# Substitutions in a minibinder against SoFic

The target was the adenosine monophosphate-protein transferase SoFic, from an unclassified Proteiniphilum.

Target sequence: MYYYDNLMRVRTHNDMNQWLKFFLTGVIETAKKGIETFHSIFLLQKSVDRSLEKMGKRSVDAYLVMHYLYKKPIISVATVTNIIGKTQQTAYTLISDLEEAKVLHEITGLQRNKLYTFRDYIDLF

Starting minibinder: DEEDLESKIERLKEGAVYYADKDPLVAEALEILIEFFEEKQELKKLVSDTDDDDNPISDFIDDYFYDRFEKIFDAVLEVLEYLEENE

In silico complex, binder last:
Amino acid sequence: MYYYDNLMRVRTHNDMNQWLKFFLTGVIETAKKGIETFHSIFLLQKSVDRSLEKMGKRSVDAYLVMHYLYKKPIISVATVTNIIGKTQQTAYTLISDLEEAKVLHEITGLQRNKLYTFRDYIDLF
Amino acid sequence: DEEDLESKIERLKEGAVYYADKDPLVAEALEILIEFFEEKQELKKLVSDTDDDDNPISDFIDDYFYDRFEKIFDAVLEVLEYLEENE
């Protein structure tokens, strides 16, 4: 143990340089993956915006729903109804439009209280 | 918040210039982190044009990357301090 501390200092100094190299390499890899995610989110947002522009008057309500979906990418009809402040029938129509645009996807296996996912967004993470 | 990020980016840029011909691995790591911060900042500006108090994409990204992002940045700053003291 006596020279263990001194041996550890010598090995630790060489190990520190090796550790810094591995650490910095890991930082590079992590940052590159993060940048790829940012680019994918940016492209997805642009794609979604183009799809919503085609909806005419309903695009205003669709943008309100998308604002929620970027925060919480799973949504119910009741929540859509509350967000847009209109009828449940209007909310169903909007969800159908968002499904046709491939923004929302129904979670399979649910028979009641259906949930819809912003799957392309979830899949980026 | 935005001032803090810009200050961090400037410090990384200074380090990247200094280490470009002294330690290529350090310089590369700093340059990639600069790119990471700039891309995050661009996303924040895009959504901030709609509502500064309610930025859903920035909030989700911060929640997802918060611990990794903060820890990585702090660790890189410690590496810079170590290199400066042992120069």

However plausible they seem, the structures and binding effects described here were all computed, and none was measured.

## Step 1: Val76 to Ile

Changing Val76 to Ile, in the binder's third helix, gave a poorer predicted binder. The valine had rested against target Val27, whereas the variant could not be placed reliably on the target. Isoleucine is similarly branched but a carbon larger, so the site may have had little spare room. Valine stayed.

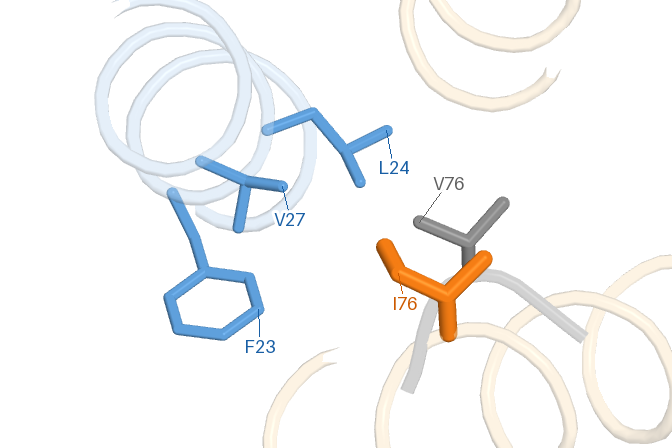
Val76 to Ile near target Phe23, Leu24 and Val27, with the old side chain gray, the new one orange and target residues blue. Each close-up shows one of several predicted models, with close polar atoms joined by dashes; the text follows the consensus of the predictions, so the two can differ.

## Step 2: Tyr64 to Phe

Predicted binding weakened when Tyr64, also in helix 3, was changed to Phe. The tyrosine had lain against target Phe125, a loop residue ending the sequence shown. Only a hydroxyl was removed, yet the modelled binding mode became uncertain. That group may have mattered, although the starting contacts did not show how.

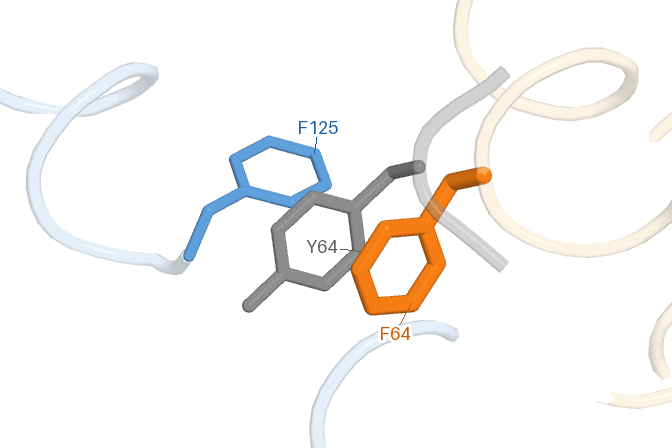
Tyr64 to Phe beside target Phe125, with the variant overlaid on the earlier design's pose.

## Step 3: Glu35 to Asn

Glu35 to Asn, in helix 2, made a poorer predicted binder. The binder's glutamate had leaned on the target's Ile35, and no dependable complex emerged without it. Asparagine is shorter and uncharged, and perhaps offered too little hydrocarbon to cover the isoleucine. The starting sequence remained the working design.

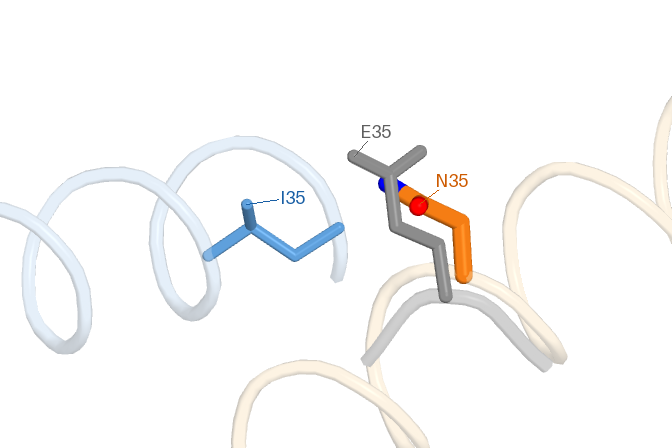
Binder Glu35 to Asn beside target Ile35, with the variant superimposed on the earlier pose.

## Step 4: Glu10 to Lys

With Glu10 changed to Lys in helix 1, the design became a better predicted binder. Neither residue made lasting contact with the target. Elsewhere, binder Phe65 reached target Phe125, while binder Asp54 lost a backbone hydrogen bond to target His67. The charge reversal might have acted indirectly on this acidic binder, but the contacts gave no clear explanation. Lys10 entered the working design.

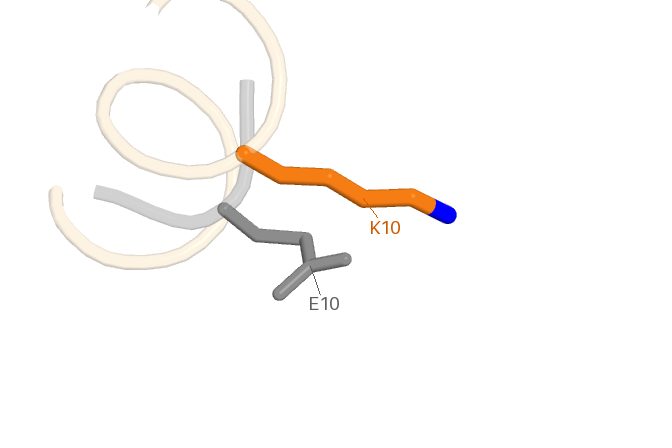
Glu10 to Lys, with no target residue near enough to be drawn.

## Step 5: Lys40 to Leu

Substituting Lys40 to Leu in helix 2 produced a much poorer predicted binder. The lysine had packed against target Phe38, and the variant had no well-defined position on the target. Leucine might seem a natural partner for an aromatic ring, but lysine's flexible stem can cover a ring while its charged tip stays in water. That combination may have been needed here, and lysine was retained.

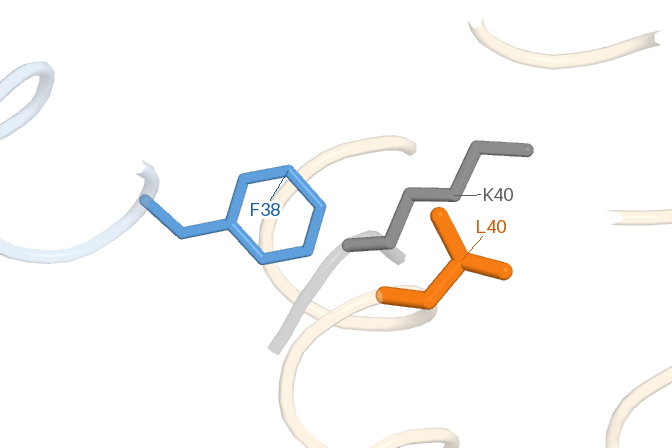
Lys40 to Leu next to target Phe38, with the variant laid onto the earlier pose.

## Step 6: Ala75 to Lys

Ala75 to Lys, in helix 3, also yielded a far poorer predicted binder. Alanine's methyl group had touched target Phe23. The variant gave no trustworthy complex, leaving it unclear why a long, charged side chain fared so badly in this sequence. The substitution was set aside.

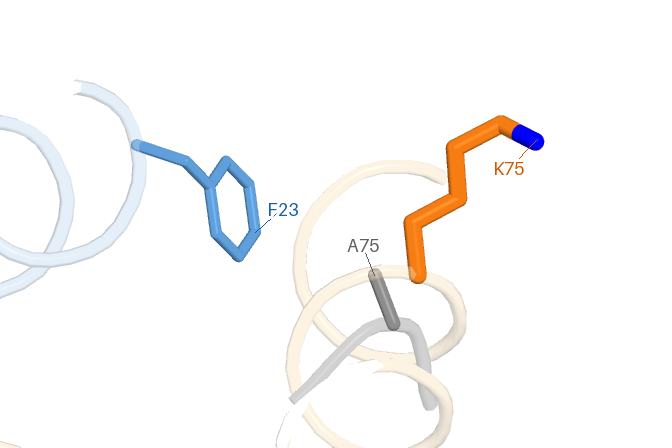
Ala75 to Lys next to target Phe23, with the variant overlaid on the earlier pose.

## Step 7: Ile32 to Thr

A better predicted binder came from Ile32 to Thr in helix 2. Isoleucine had contacted target Ile28, Ala31, Lys32 and Ile35, and threonine kept all but Ile35. Farther along, binder Glu39 gained packing against that same Ile35, and binder Val47 met target Gln45. Threonine preserves the branched shape with less bulk, which may have let the helix settle more favorably. Thr32 was carried forward.

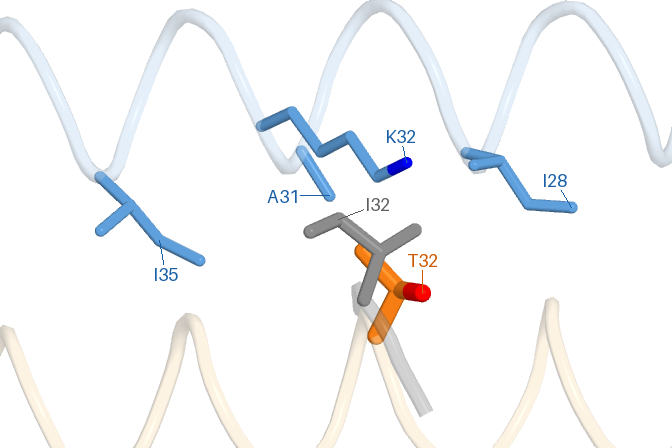
Binder Ile32 to Thr among target Ile28, Ala31, Lys32 and Ile35.

## Step 8: Pro56 to Ala

Pro56 to Ala, near the start of helix 3, left predicted binding about the same. Proline had packed against target His67, Tyr70 and Lys71. The smaller alanine no longer reached Tyr70, but neighboring binder Ile57 picked up target Ile41, possibly offsetting the loss. The working design kept proline.

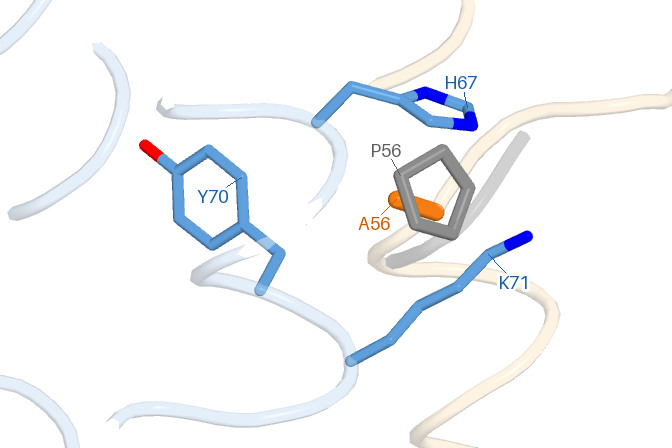
Pro56 to Ala facing target His67, Tyr70 and Lys71.

## Step 9: Glu28 to Asp, Glu39 to Asp, Leu46 to Trp and Phe69 to Tyr

Together, Glu28 to Asp, Glu39 to Asp, Leu46 to Trp and Phe69 to Tyr made a much poorer predicted binder. In helix 2, Glu28 had touched target Ile28 and formed a salt bridge with target Lys32, Glu39 had touched target Ile35 and hydrogen-bonded to target His39, and Leu46 had met target Phe42. In helix 3, Phe69 had covered target Thr30 and Ala31.

The variant could not be positioned with confidence. Shorter acids may have fallen short of their partners, tryptophan may have been too bulky, or the new hydroxyl may have been awkward to bury. No single substitution could be blamed, and none was kept.

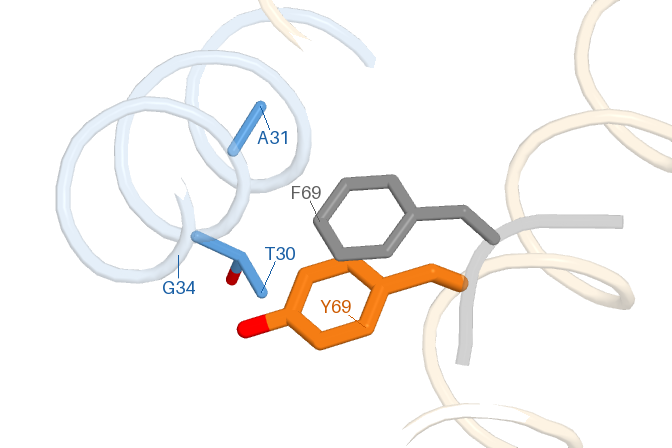
Phe69 to Tyr near target Thr30, Ala31 and Gly34.

## Step 10: Ala75 to Gly

The design was neither a better nor a poorer predicted binder after Ala75 to Gly. Lacking a side chain, glycine only grazed target Phe23, while binder Ile72 gained contact with target Thr30. Alanine's methyl group thus appeared to contribute little, but with nothing gained overall it stayed.

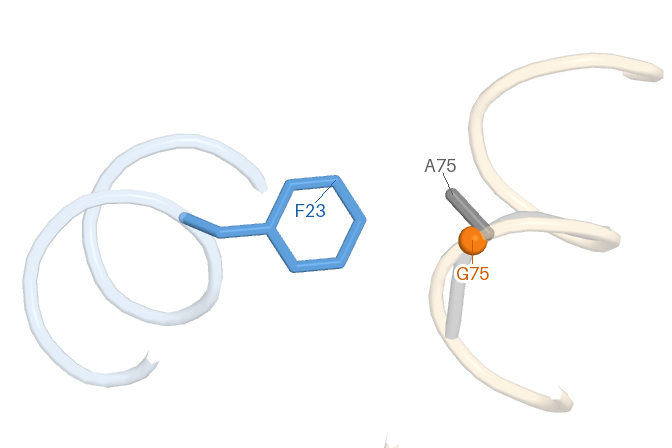
Ala75 to Gly beside target Phe23.

## Step 11: Ala29 to Ser, Glu39 to Tyr, Leu46 to Phe and Val76 to Phe

Predicted binding fell sharply with the combination of Ala29 to Ser, Glu39 to Tyr, Leu46 to Phe and Val76 to Phe. Ala29, in helix 2, had nestled against target Leu24 and Ile28, and Val76 against target Phe23 and Val27. Glu39 and Leu46 had held the contacts described in step 9.

No reliable binding mode was found. The set put a hydroxyl against a nonpolar patch and introduced large rings at the other sites. Crowding at position 76 would agree with step 1, but the effects could not be separated. All were discarded.

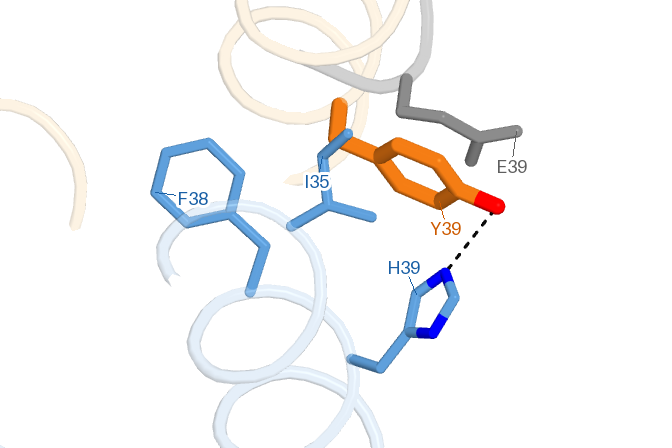
Binder Glu39 to Tyr near target Ile35, Phe38 and His39.

## Step 12: Phe69 to Leu

Phe69 to Leu resulted in a far poorer predicted binder. Where the ring had spanned target Thr30 and Ala31, leucine reached only Thr30. Binder Glu39 also lost its packing on target Ile35, and binder Ile57 exchanged target Gln45 for Ile41. A broad, unsubstituted ring seemed to suit this patch of small residues, and losing it may have shifted the wider interface. Phenylalanine remained.

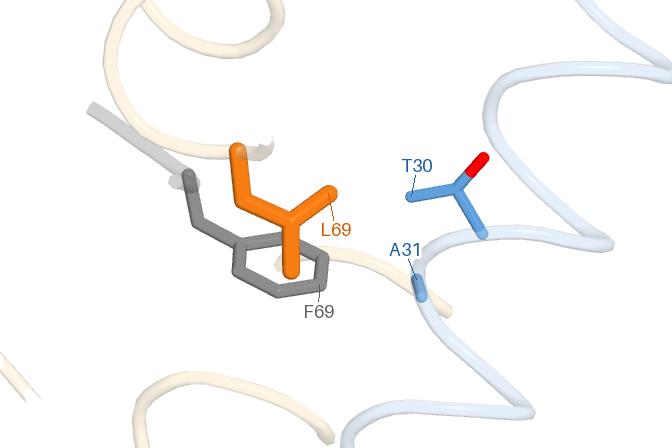
Phe69 to Leu against target Thr30 and Ala31.

## Step 13: Glu39 to Arg

Exchanging Glu39 to Arg gave a better predicted binder. Arginine gave up the hydrogen bond to target His39, but kept the packing on target Ile35 and extended it to target Phe38. Its long stem and flat guanidinium group can both lie against nonpolar surfaces, which plausibly outweighed the lost bond. Arg39 joined Lys10 and Thr32 in the working design.

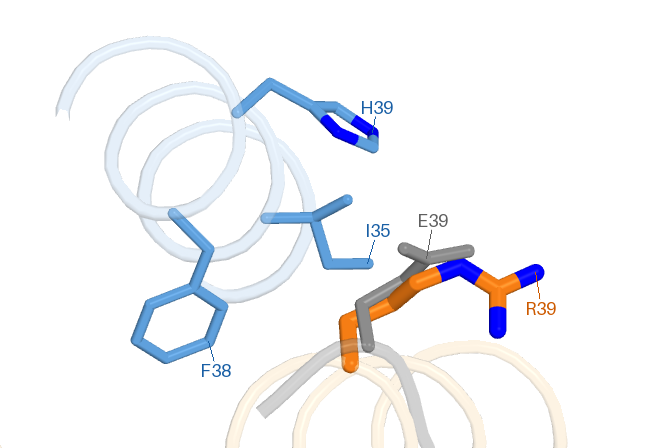
Binder Glu39 to Arg alongside target Ile35, Phe38 and His39.

## Step 14: Tyr64 to Ser

Tyr64 to Ser made the design a poorer predicted binder. By now the tyrosine both packed on target Phe125 and hydrogen-bonded to its backbone, and serine kept only the packing. Binder Ile61 and Phe65 gained contact with Phe125, and binder Phe60 with target Pro73, while binder Leu33 lost target Val27. Taken with step 2, this suggested that neither a ring nor a hydroxyl sufficed alone. Tyrosine, which holds its hydroxyl out at the end of a ring, was retained.

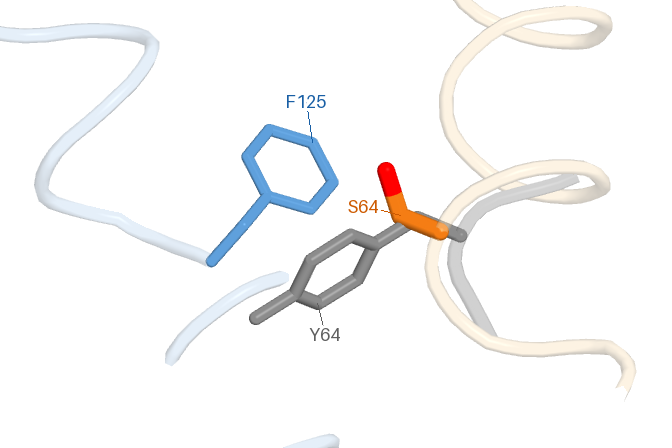
Tyr64 to Ser beside target Phe125.

## Step 15: Tyr82 to Phe

A poorer predicted binder followed from Tyr82 to Phe, late in helix 3. Tyrosine had touched target Met16 and Leu20, but phenylalanine touched only Met16, and binder Ile61 lost target Ile41. No hydrogen bond to the target had been apparent, so the hydroxyl may instead have added reach or helped orient the ring. Tyr82 stayed.

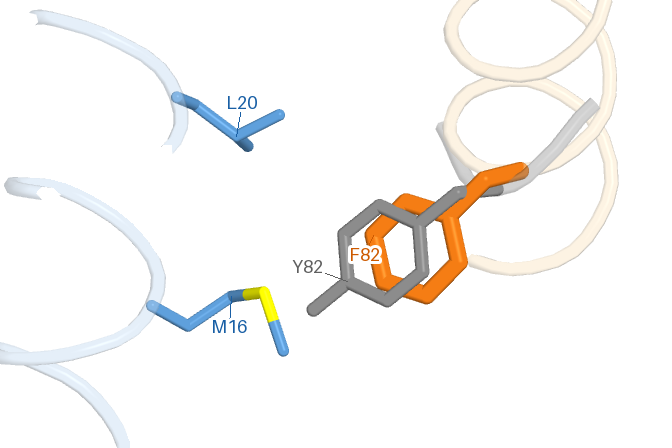
Tyr82 to Phe near target Met16 and Leu20.

## Step 16: Phe36 to Tyr, Leu46 to Lys, Phe73 to Leu and Ala75 to Lys

Combining Phe36 to Tyr, Leu46 to Lys, Phe73 to Leu and Ala75 to Lys produced a better predicted binder, and all were kept. In helix 2, Tyr36 covered target Ala31, Gly34, Ile35 and Phe38 as phenylalanine had, and Lys46 took over the packing on target Phe42. In helix 3, Lys75 lay against target Phe23, while position 73 made no consistent target contact before or after. Binder Phe65 gained target Phe125, and binder Leu33 lost target Val27.

The contacts did not single out a cause. Lys75 had been very unfavorable in step 6, so its effect apparently depended on the surrounding sequence.

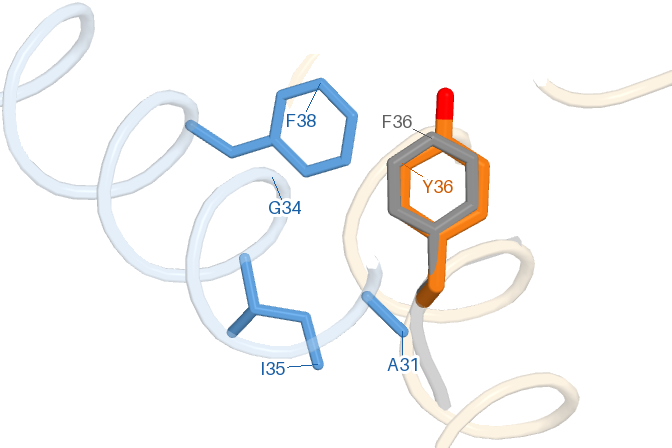
Phe36 to Tyr against target Ala31, Gly34, Ile35 and Phe38.

## The resulting design

The best design overall came from step 16 and carried Lys10, Thr32, Tyr36, Arg39, Lys46, Leu73 and Lys75. It was a far better predicted binder than the starting sequence, with a confidently modelled interface.

Final sequence: DEEDLESKIKRLKEGAVYYADKDPLVAEALETLIEYFERKQELKKKVSDTDDDDNPISDFIDDYFYDRFEKILDKVLEVLEYLEENE

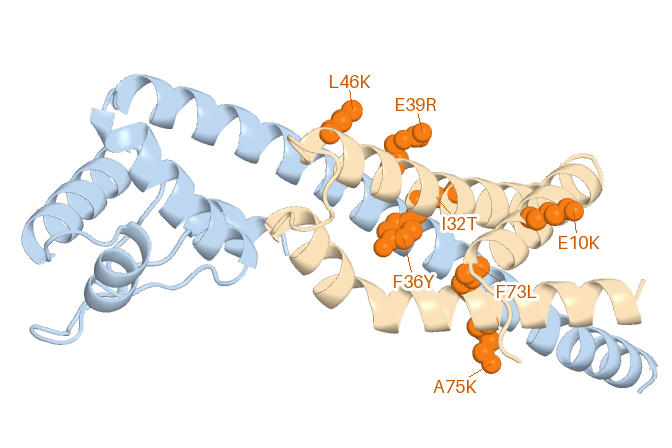
The whole final complex, with the target pale blue, the binder pale orange and side chains that differ from the start as orange spheres.

## What the predictions favor against SoFic

The predictions favor covering the largely nonpolar helical face from target Met16 to Gln45 with binder helices 2 and 3. Small or modest side chains suit much of it: binder Ala29 against Leu24 and Ile28, Thr32 against Ile28 and Ala31, and Val76 against Phe23 and Val27. Rings suit the patch around target Thr30, Ala31 and Gly34, with Phe at binder position 69 and Phe or Tyr at 36. Tyrosine is preferred at 64, against target Phe125, and at 82, against target Met16 and Leu20.

Around target Ile35 and Phe38, the models favor long, charged side chains that can pack with their stems, namely binder Glu35, Arg39 and Lys40. Salt bridges from binder Glu28 to target Lys32 and from binder Asp54 to target Lys71 accompany this packing, though neither was tested alone. Lys is favored over Glu at position 10, away from the interface, while Ala at 56 and Gly at 75 are tolerated.

The changes to avoid, by these predictions, are enlarging Val76, replacing either Tyr64 or Tyr82 with Phe, shrinking Tyr64 or Phe69, and trading Glu35 for Asn or Lys40 for Leu. Lysine at 75 is supported only in a sequence like the final one.